The target is a TerB family tellurite resistance protein from Gammaproteobacteria.

Target sequence: MLDRIRAFFVAAEADPSDDPAALHLAAAALLIEVAKADHCLDQIEIERLRDALARDWGLSGHDLADLVAAARNVSDSSVSLHEHIDLINRRFSQQRKTDLVRSLWEVACADQQIHHYEEALIRRLADLLYVSHTDFIRTKHQVLDAPRNP

Starting binder sequence: DEEDEELEREVRRQVKRGLVRLRRAERRFGPDSPEARAAADATVDIRMEELDAHAIYMARRAARRRHHHQ

Predicted structure:
């Protein structure tokens, strides 16, 4: 995946919008920002991020591991958080954006609770993604009311 | 660059101070209080400025290198 990402930037210099790997990285970058809201990613947050990416993108194995590694190093990237959001806004359907916000809640949720800072961050990201307040609230309840199954 | 690294450290310190203020507001006024919500929103504002400033710097640096090769 990292080699495909590098080749994409070399070959498509100004427009990553046609490469699924760039779109996956953009979504993963948002998930990472919420997961590390106060400090460092812990193992539980990493597993939830992996589960969300696998479910939403059908990724597994080395591709998933490479994406997680690339997203964790997002601060060394020349692509800004706003550029990730712009790509998502151009390429995701409204339903896909709503699903992403639900995944942000999933990553933030610990012990059936979401702290005010994480909620405020997710609210700001949902606003930038043009996800309605109704969907922001609905996805929060979908996560908080879901049973924790094995 | 040392100046950019010091700026990032200063902004990171400001975010940590915001989180301390948030925890303080939660203790004083309750976790669901308007004061705690306002503190959380203010800290997010600082965090978003940090991410924007770093990303703009990285984009300028990358663009400057591309122009040198042309």
């Amino acid at each position: 995946m990292l080699d495909r990402i590098r080749a994409f930037f070399v070959a498509a210099e100004a427009d990553p919008s046609d490469d699924p790997a760039a779109l996956h990285l953009a979504a993963a970058a948002l998930l990472i920002e919420v997961a590390k809201a106060d400090h460092c990613l812990d193992q539980i947050e990493i597993e939830r991020l992996r589960d969300a990416l696998a479910r939403d993108w059908g990724l597994s194995g080395h591709d998933l591991a490479d994406l997680v590694a690339a997203a964790r190093n997002v601060s060394d990237s020349s692509v800004s958080l706003h550029e990730h959001i712009d790509l998502i806004n151009r390429r995701f359907s409204q339903q896909r954006k709503t699903d992403l916000v639900r995944s942000l809640w999933e990553v933030a949720c610990a012990d059936q609770q979401i702290h005010h800072y994480e909620e405020a961050l997710i609210r700001r990201l949902a606003d930038l993604l043009y996800v309605s307040h109704t969907d922001f609230i609905r996805t929060k309840h979908q996560v908080l009311d879901a049973p924790r199954n094995p | 660059d040392e100046e950019d690294e010091e700026l990032e450290r200063e902004v990171r310190r400001q975010v940590k101070r915001g989180l301390v203020r948030l925890r303080r507001a939660e203790r004083r006024f309750g976790p669901d209080s308007p004061e705690a919500r306002a503190a959380a929103d203010a800290t997010v504002d600082i965090r978003m400025e940090e991410l924007d400033a770093h990303a703009i710097y990285m984009a300028r640096r990358a663009a400057r290198r591309r122009h040198h090769h042309q």

All structures and effects on binding described here are a model's predictions, plausible but never measured.

The first candidate combined L22I/M48L/D52Y, and predicted affinity rose. Binder Met48 had rested against target Arg124; leucine kept that contact, reached target Leu121 and made a backbone hydrogen bond to target His82. Binder Ile22 only grazed target Tyr117, where leucine had packed, and Tyr52 lost the aspartate's hydrogen bond to His82. The binder also shifted, bringing its Glu8 against target Val79 and its Arg12 into a salt bridge with target Glu33, though near the like-charged Lys36. No single swap could be credited, and together they became the parent.

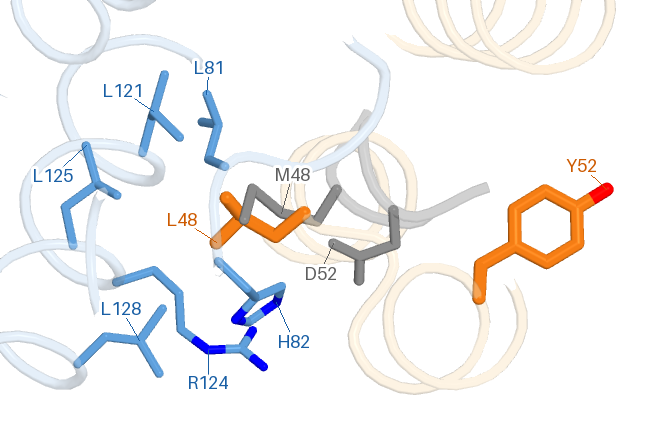
M48L and D52Y near target His82, Leu121 and Arg124, with old side chains gray, new ones orange and target residues blue. Dashes in these pictures mark polar contacts in a single prediction; the text goes by what most predictions agree on, which may be fewer bonds.

With V44L/A53Y, the modelled interface deteriorated sharply, and the binder could no longer be placed reliably. Binder Val44 had nestled among target Tyr117, Ala120, Leu121 and Arg124, while Ala53 had only brushed target Ser80 and His82. Leucine may have been too long for the valine's niche, but the much bulkier tyrosine could also have been responsible.

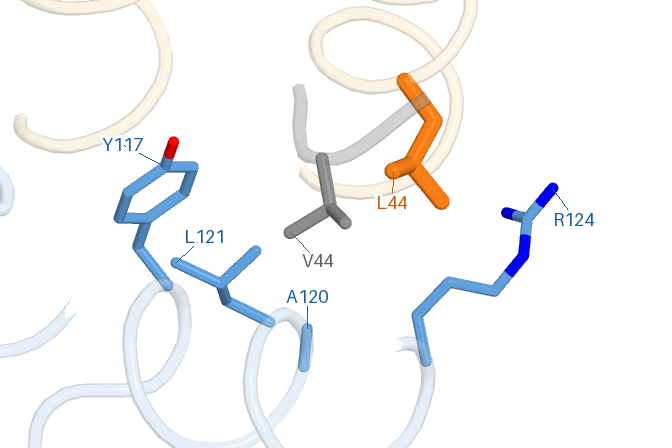
V44L overlaid on the parent's pose, with target Tyr117, Ala120, Leu121 and Arg124.

Y57I made predicted binding far weaker and left the binding position uncertain. Binder Tyr57 had no consistent contact with the target, so the contacts did not explain the loss.

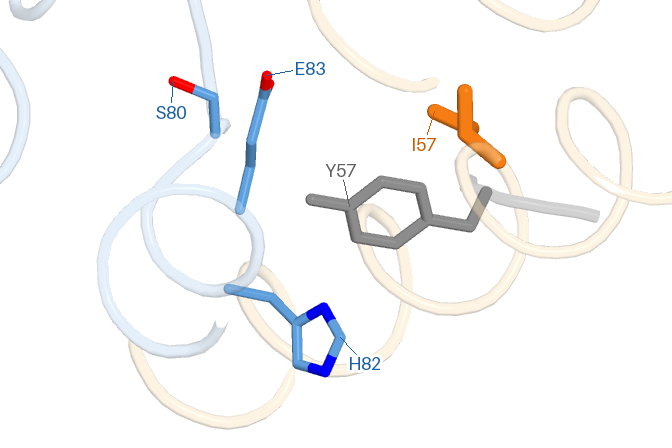
Y57I beside target Ser80, His82 and Glu83.

Predicted affinity rose with V15F. Valine at this position in the binder's first helix had packed against target Tyr117, and phenylalanine reached target Asp38 as well, its larger ring presumably covering more surface. The binder moved again, giving up the contacts that its Glu8 and Arg12 had gained. In exchange, binder Leu51 settled against target Glu33 and binder His54 hydrogen-bonded to the backbone of target Ser75, although binder Arg47 now sat near target Lys36, another positive charge. This candidate became the parent.

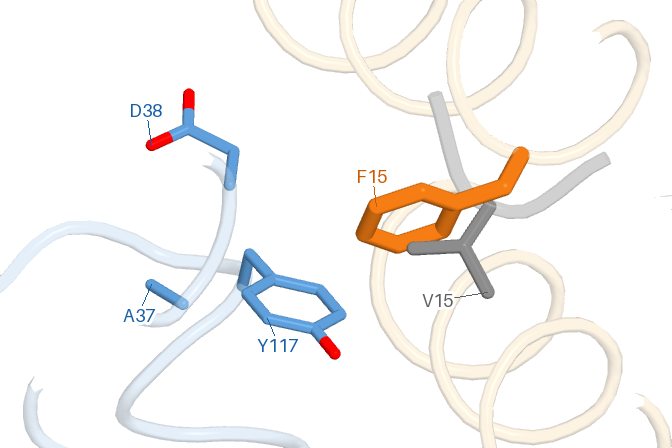
V15F with target Ala37, Asp38 and Tyr117.

The next candidate, D41Y/H68Q, brought a large fall in predicted affinity. Binder Asp41 had formed a salt bridge with target Arg123. Tyrosine packed against that arginine and target Ala120 and even hydrogen-bonded to Arg123, but it offered no opposite charge. Elsewhere, binder Phe15 picked up target His39 and binder Leu19 lost target Asp38. Since binder position 68 made no lasting contact before or after, the missing salt bridge was the likelier cause, though the swaps were not separated.

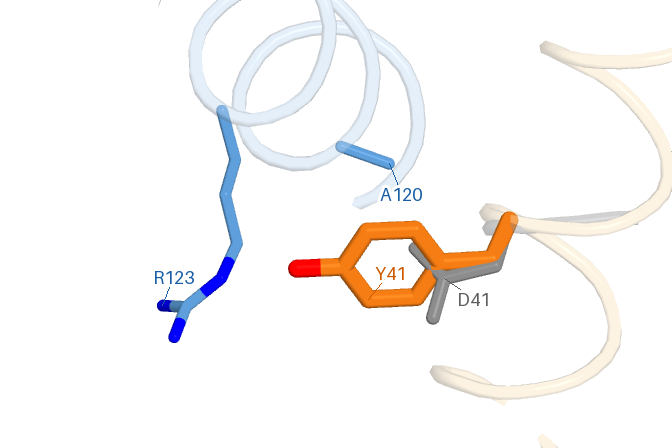
D41Y facing target Ala120 and Arg123.

Under R37I, the modelled interface deteriorated badly, with no dependable placement of the binder. Binder Arg37 had lain close to target Arg123, so removing its charge might have been expected to relieve repulsion. The contacts gave no clear reason for the opposite result. Perhaps the long, flexible arginine suited this spot in the helix better than a stiff hydrophobic residue.

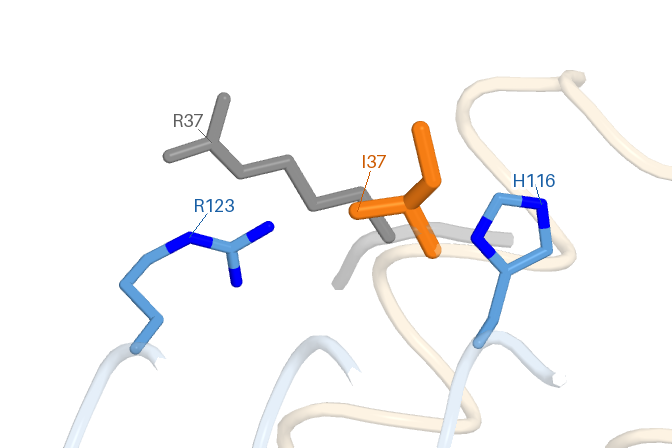
R37I near target His116 and Arg123.

Predicted binding was much weaker for A40G/D41P/R47I, which found no convincing pose. In the parent, binder Ala40 had packed against target His116, while binder Asp41 and Arg47 had formed salt bridges with target Arg123 and Glu33, respectively. The swaps removed those charges and put glycine and proline, both poor helix formers, side by side in the second helix. Any of these changes could have done the damage.

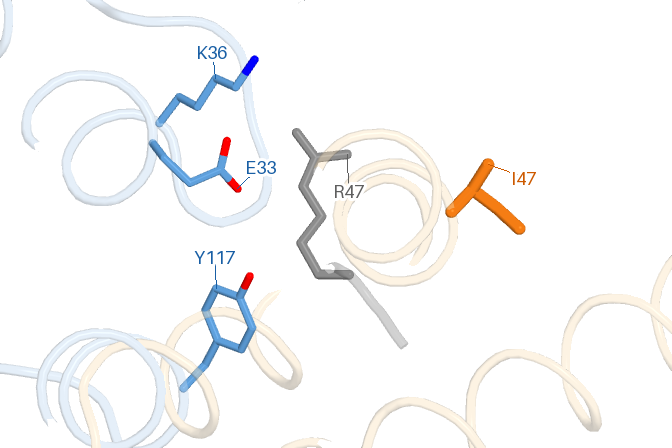
R47I overlaid on the parent's pose, with target Glu33, Lys36 and Tyr117.

F15Y/R37Y lowered predicted affinity steeply. Binder Tyr15 still lay against target Tyr117 but lost the phenylalanine's contact with target Asp38, while binder Tyr37 packed on target His116 in place of the arginine's approach to Arg123. The added hydroxyl at position 15 may have fitted poorly. However, replacing Arg37 with isoleucine had already been costly on its own, so losing the arginine might have been enough.

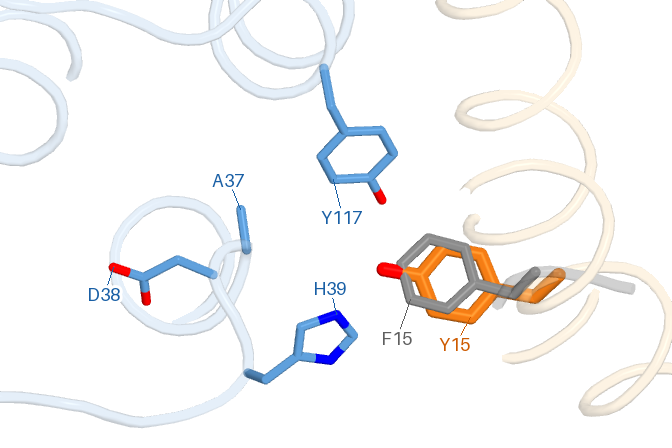
F15Y with target Ala37, Asp38, His39 and Tyr117.

For L19P/I22R/H69R, the modelled interface deteriorated greatly and no trustworthy complex emerged. Binder Leu19 had covered target Asp38 and Tyr117, and binder Ile22 had also leaned on Tyr117 in this parent. Proline probably disturbed the first helix, and arginine brought a charge into a hydrophobic contact. Binder His69 had no regular partner on the target, making its swap the least likely culprit.

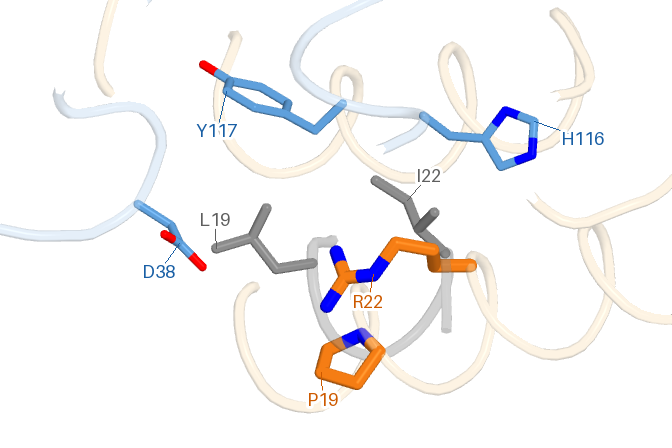
L19P and I22R overlaid on the parent's pose, near target Asp38, His116 and Tyr117.

F15L/I22F/Y52A also gave far weaker predicted binding, with the binder's location unresolved. This candidate shrank one binder side chain against target Tyr117, Phe15, and enlarged another, Ile22. It also trimmed binder Tyr52, which had only skimmed target Ser80 and His82. The blame could not be assigned, but the result suggested that hydrophobic bulk could not be moved freely around Tyr117.

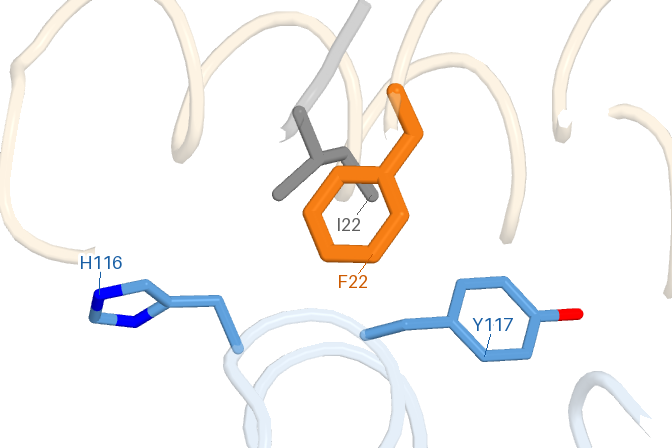
I22F beside target His116 and Tyr117.

Predicted affinity fell a long way with D45F, and the model could not settle on a pose. Binder Asp45 made only marginal contact with target Arg124 in the parent, although they had formed a salt bridge in the starting design. A negative charge near this arginine may have helped even without a steady pairing, or the phenyl ring may have been too large for the site.

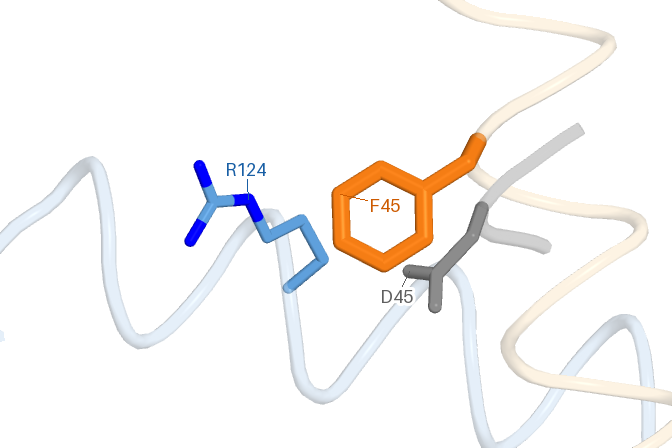
D45F next to target Arg124.

With V11L, predicted binding became stronger. Neither residue at binder position 11 touched the target consistently, so the contacts offered no explanation. Leucine generally favors helices more than valine does and may have steadied the first helix, one turn from Phe15. The swap was carried into the new parent.

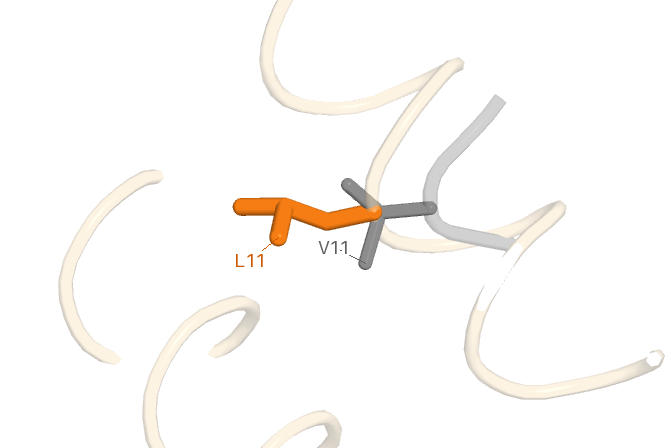
V11L on the binder, with no target residue close enough to be drawn.

The modelled interface improved with Y52Q/I56L. Binder Tyr52 had only brushed target His82, and glutamine made similarly light contact with His82 and Ser80. Binder position 56 had no persistent target contact with either side chain. The gain was therefore not visible in the contacts, though both new residues are good helix formers and might have supported the second helix. The pair was kept, and this candidate became the parent.

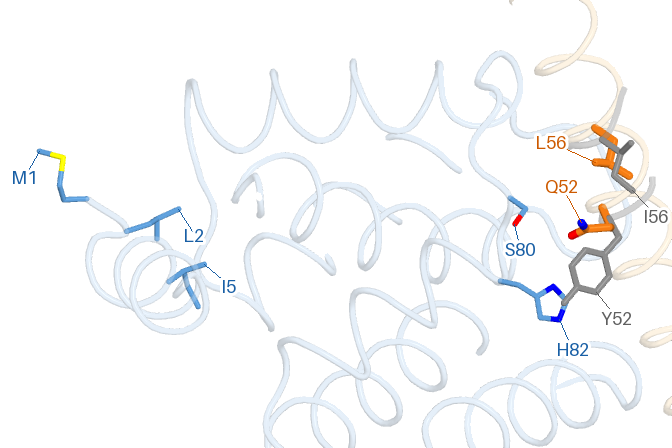
Y52Q and I56L with target Ser80 and His82 and the nearby Met1, Leu2 and Ile5.

T43Y sent predicted affinity sharply down, leaving no credible binding arrangement. Binder Thr43 had packed against target Tyr117, which was already surrounded by binder Phe15, Leu19, Ile22 and Val44. There was probably no room for another aromatic ring in that cluster.

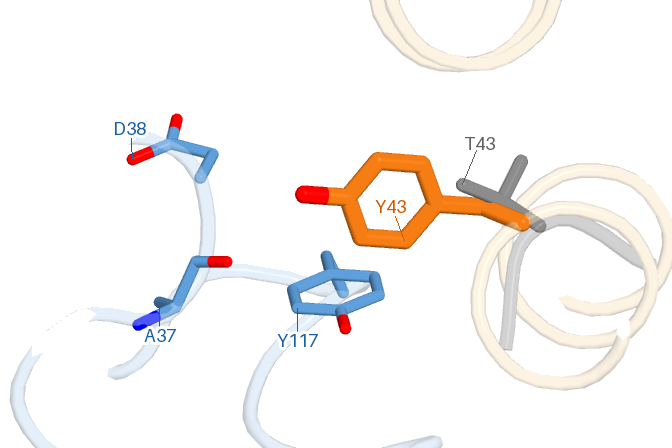
T43Y overlaid on the parent's pose, with target Ala37, Asp38 and Tyr117.

After A40I, predicted binding was far weaker and the pose became unreliable. Binder Ala40 had sat against target His116 with just a methyl group. The branched isoleucine likely held the second helix away from the target at a point of close approach. The earlier glycine had also fared badly here, though alongside other swaps.

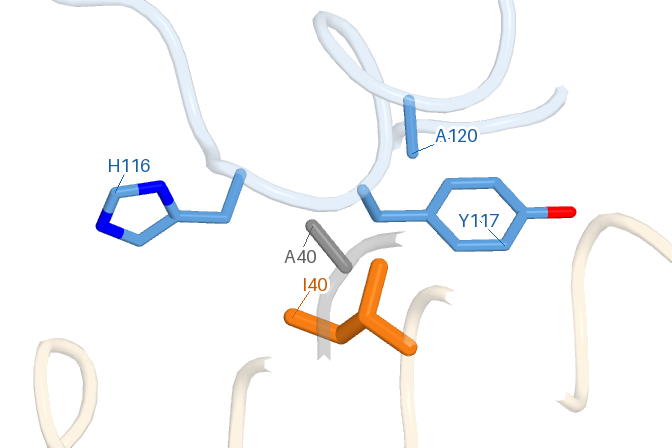
A40I against target His116, Tyr117 and Ala120.

P31S/R47N/L48D caused a severe deterioration of the modelled interface, again without a well-defined pose. Binder Pro31, in the loop between the helices, had made a backbone hydrogen bond to target His116, and serine may have loosened that loop. Asparagine at binder position 47 could not keep the salt bridge to target Glu33. Aspartate at position 48 might have paired with target Arg124, but it sacrificed the leucine's packing against that residue. The individual effects remained unknown.

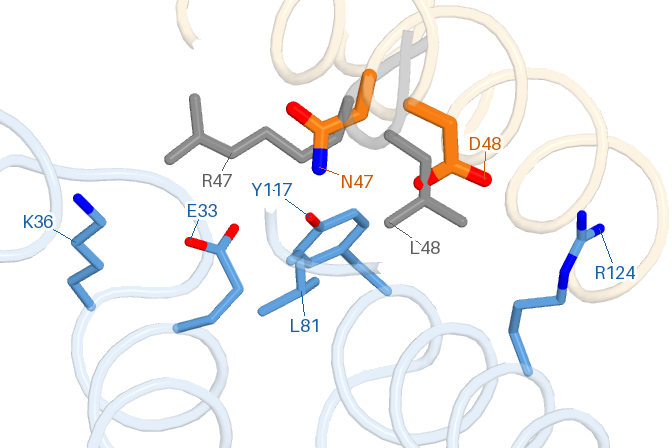
R47N and L48D overlaid on the parent's pose, with target Glu33, Lys36, Leu81, Tyr117 and Arg124.

Predicted affinity fell with F15S. Binder Phe15 had packed against target Asp38 and Tyr117, whereas the small, polar serine kept no stable contact. Together with the earlier gain from V15F, this supported the idea that a large hydrophobic ring suited the position. The parent was retained.

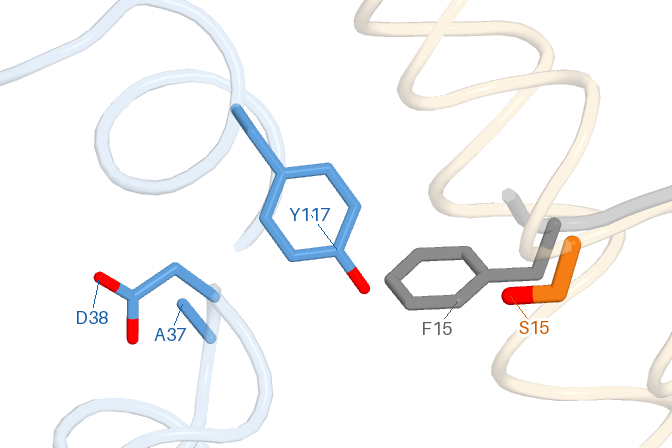
F15S near target Ala37, Asp38 and Tyr117.

The best design overall was the Y52Q/I56L candidate, which differed from the start by V11L/V15F/L22I/M48L/D52Q/I56L. Its predicted binding was far stronger than that of the starting design, and its interface was modelled with confidence.

Final binder sequence: DEEDEELERELRRQFKRGLVRIRRAERRFGPDSPEARAAADATVDIRLEELQAHALYMARRAARRRHHHQ

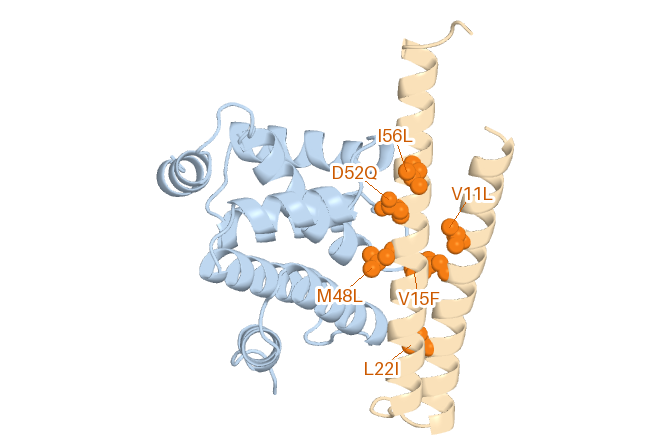
The final complex, with the target pale blue, the binder pale orange and side chains that differ from the start shown as orange spheres.

Against this target, the predictions favored a closely fitted, mostly hydrophobic cluster around target Tyr117, built from binder Phe15, Leu19, Ile22, Thr43 and Val44. Phenylalanine at position 15 had the clearest support, outperforming both valine and serine. The second helix appeared to need compact side chains where it met the target: alanine at 40 against His116, threonine at 43 and, less certainly, valine at 44. Binder Leu48, Leu51 and Ala55 extended the packing to target Arg124, Glu33 and Ser80, respectively, and binder Met58 lay along target Asp76, Ser77 and Ser78.

Around that packing, the predictions favored complementary charges, with binder Asp41 and Asp45 paired with target Arg123 and Arg124, and binder Arg47 with target Glu33. Hydrogen bonds from the binder's Pro31 backbone to target His116 and from its His54 to the target's Ser75 backbone completed the interface. Leucine at binder position 11 and the pairing of Gln52 with Leu56 were preferred despite little or no direct contact.

The predictions argued against bulky residues at binder positions 40 and 43, against trading interface charges for aromatic rings and, from combined swaps only, against proline within the helices. They also favored keeping binder Arg37 despite its like-charged neighbor, and binder Tyr57 despite its lack of a steady partner.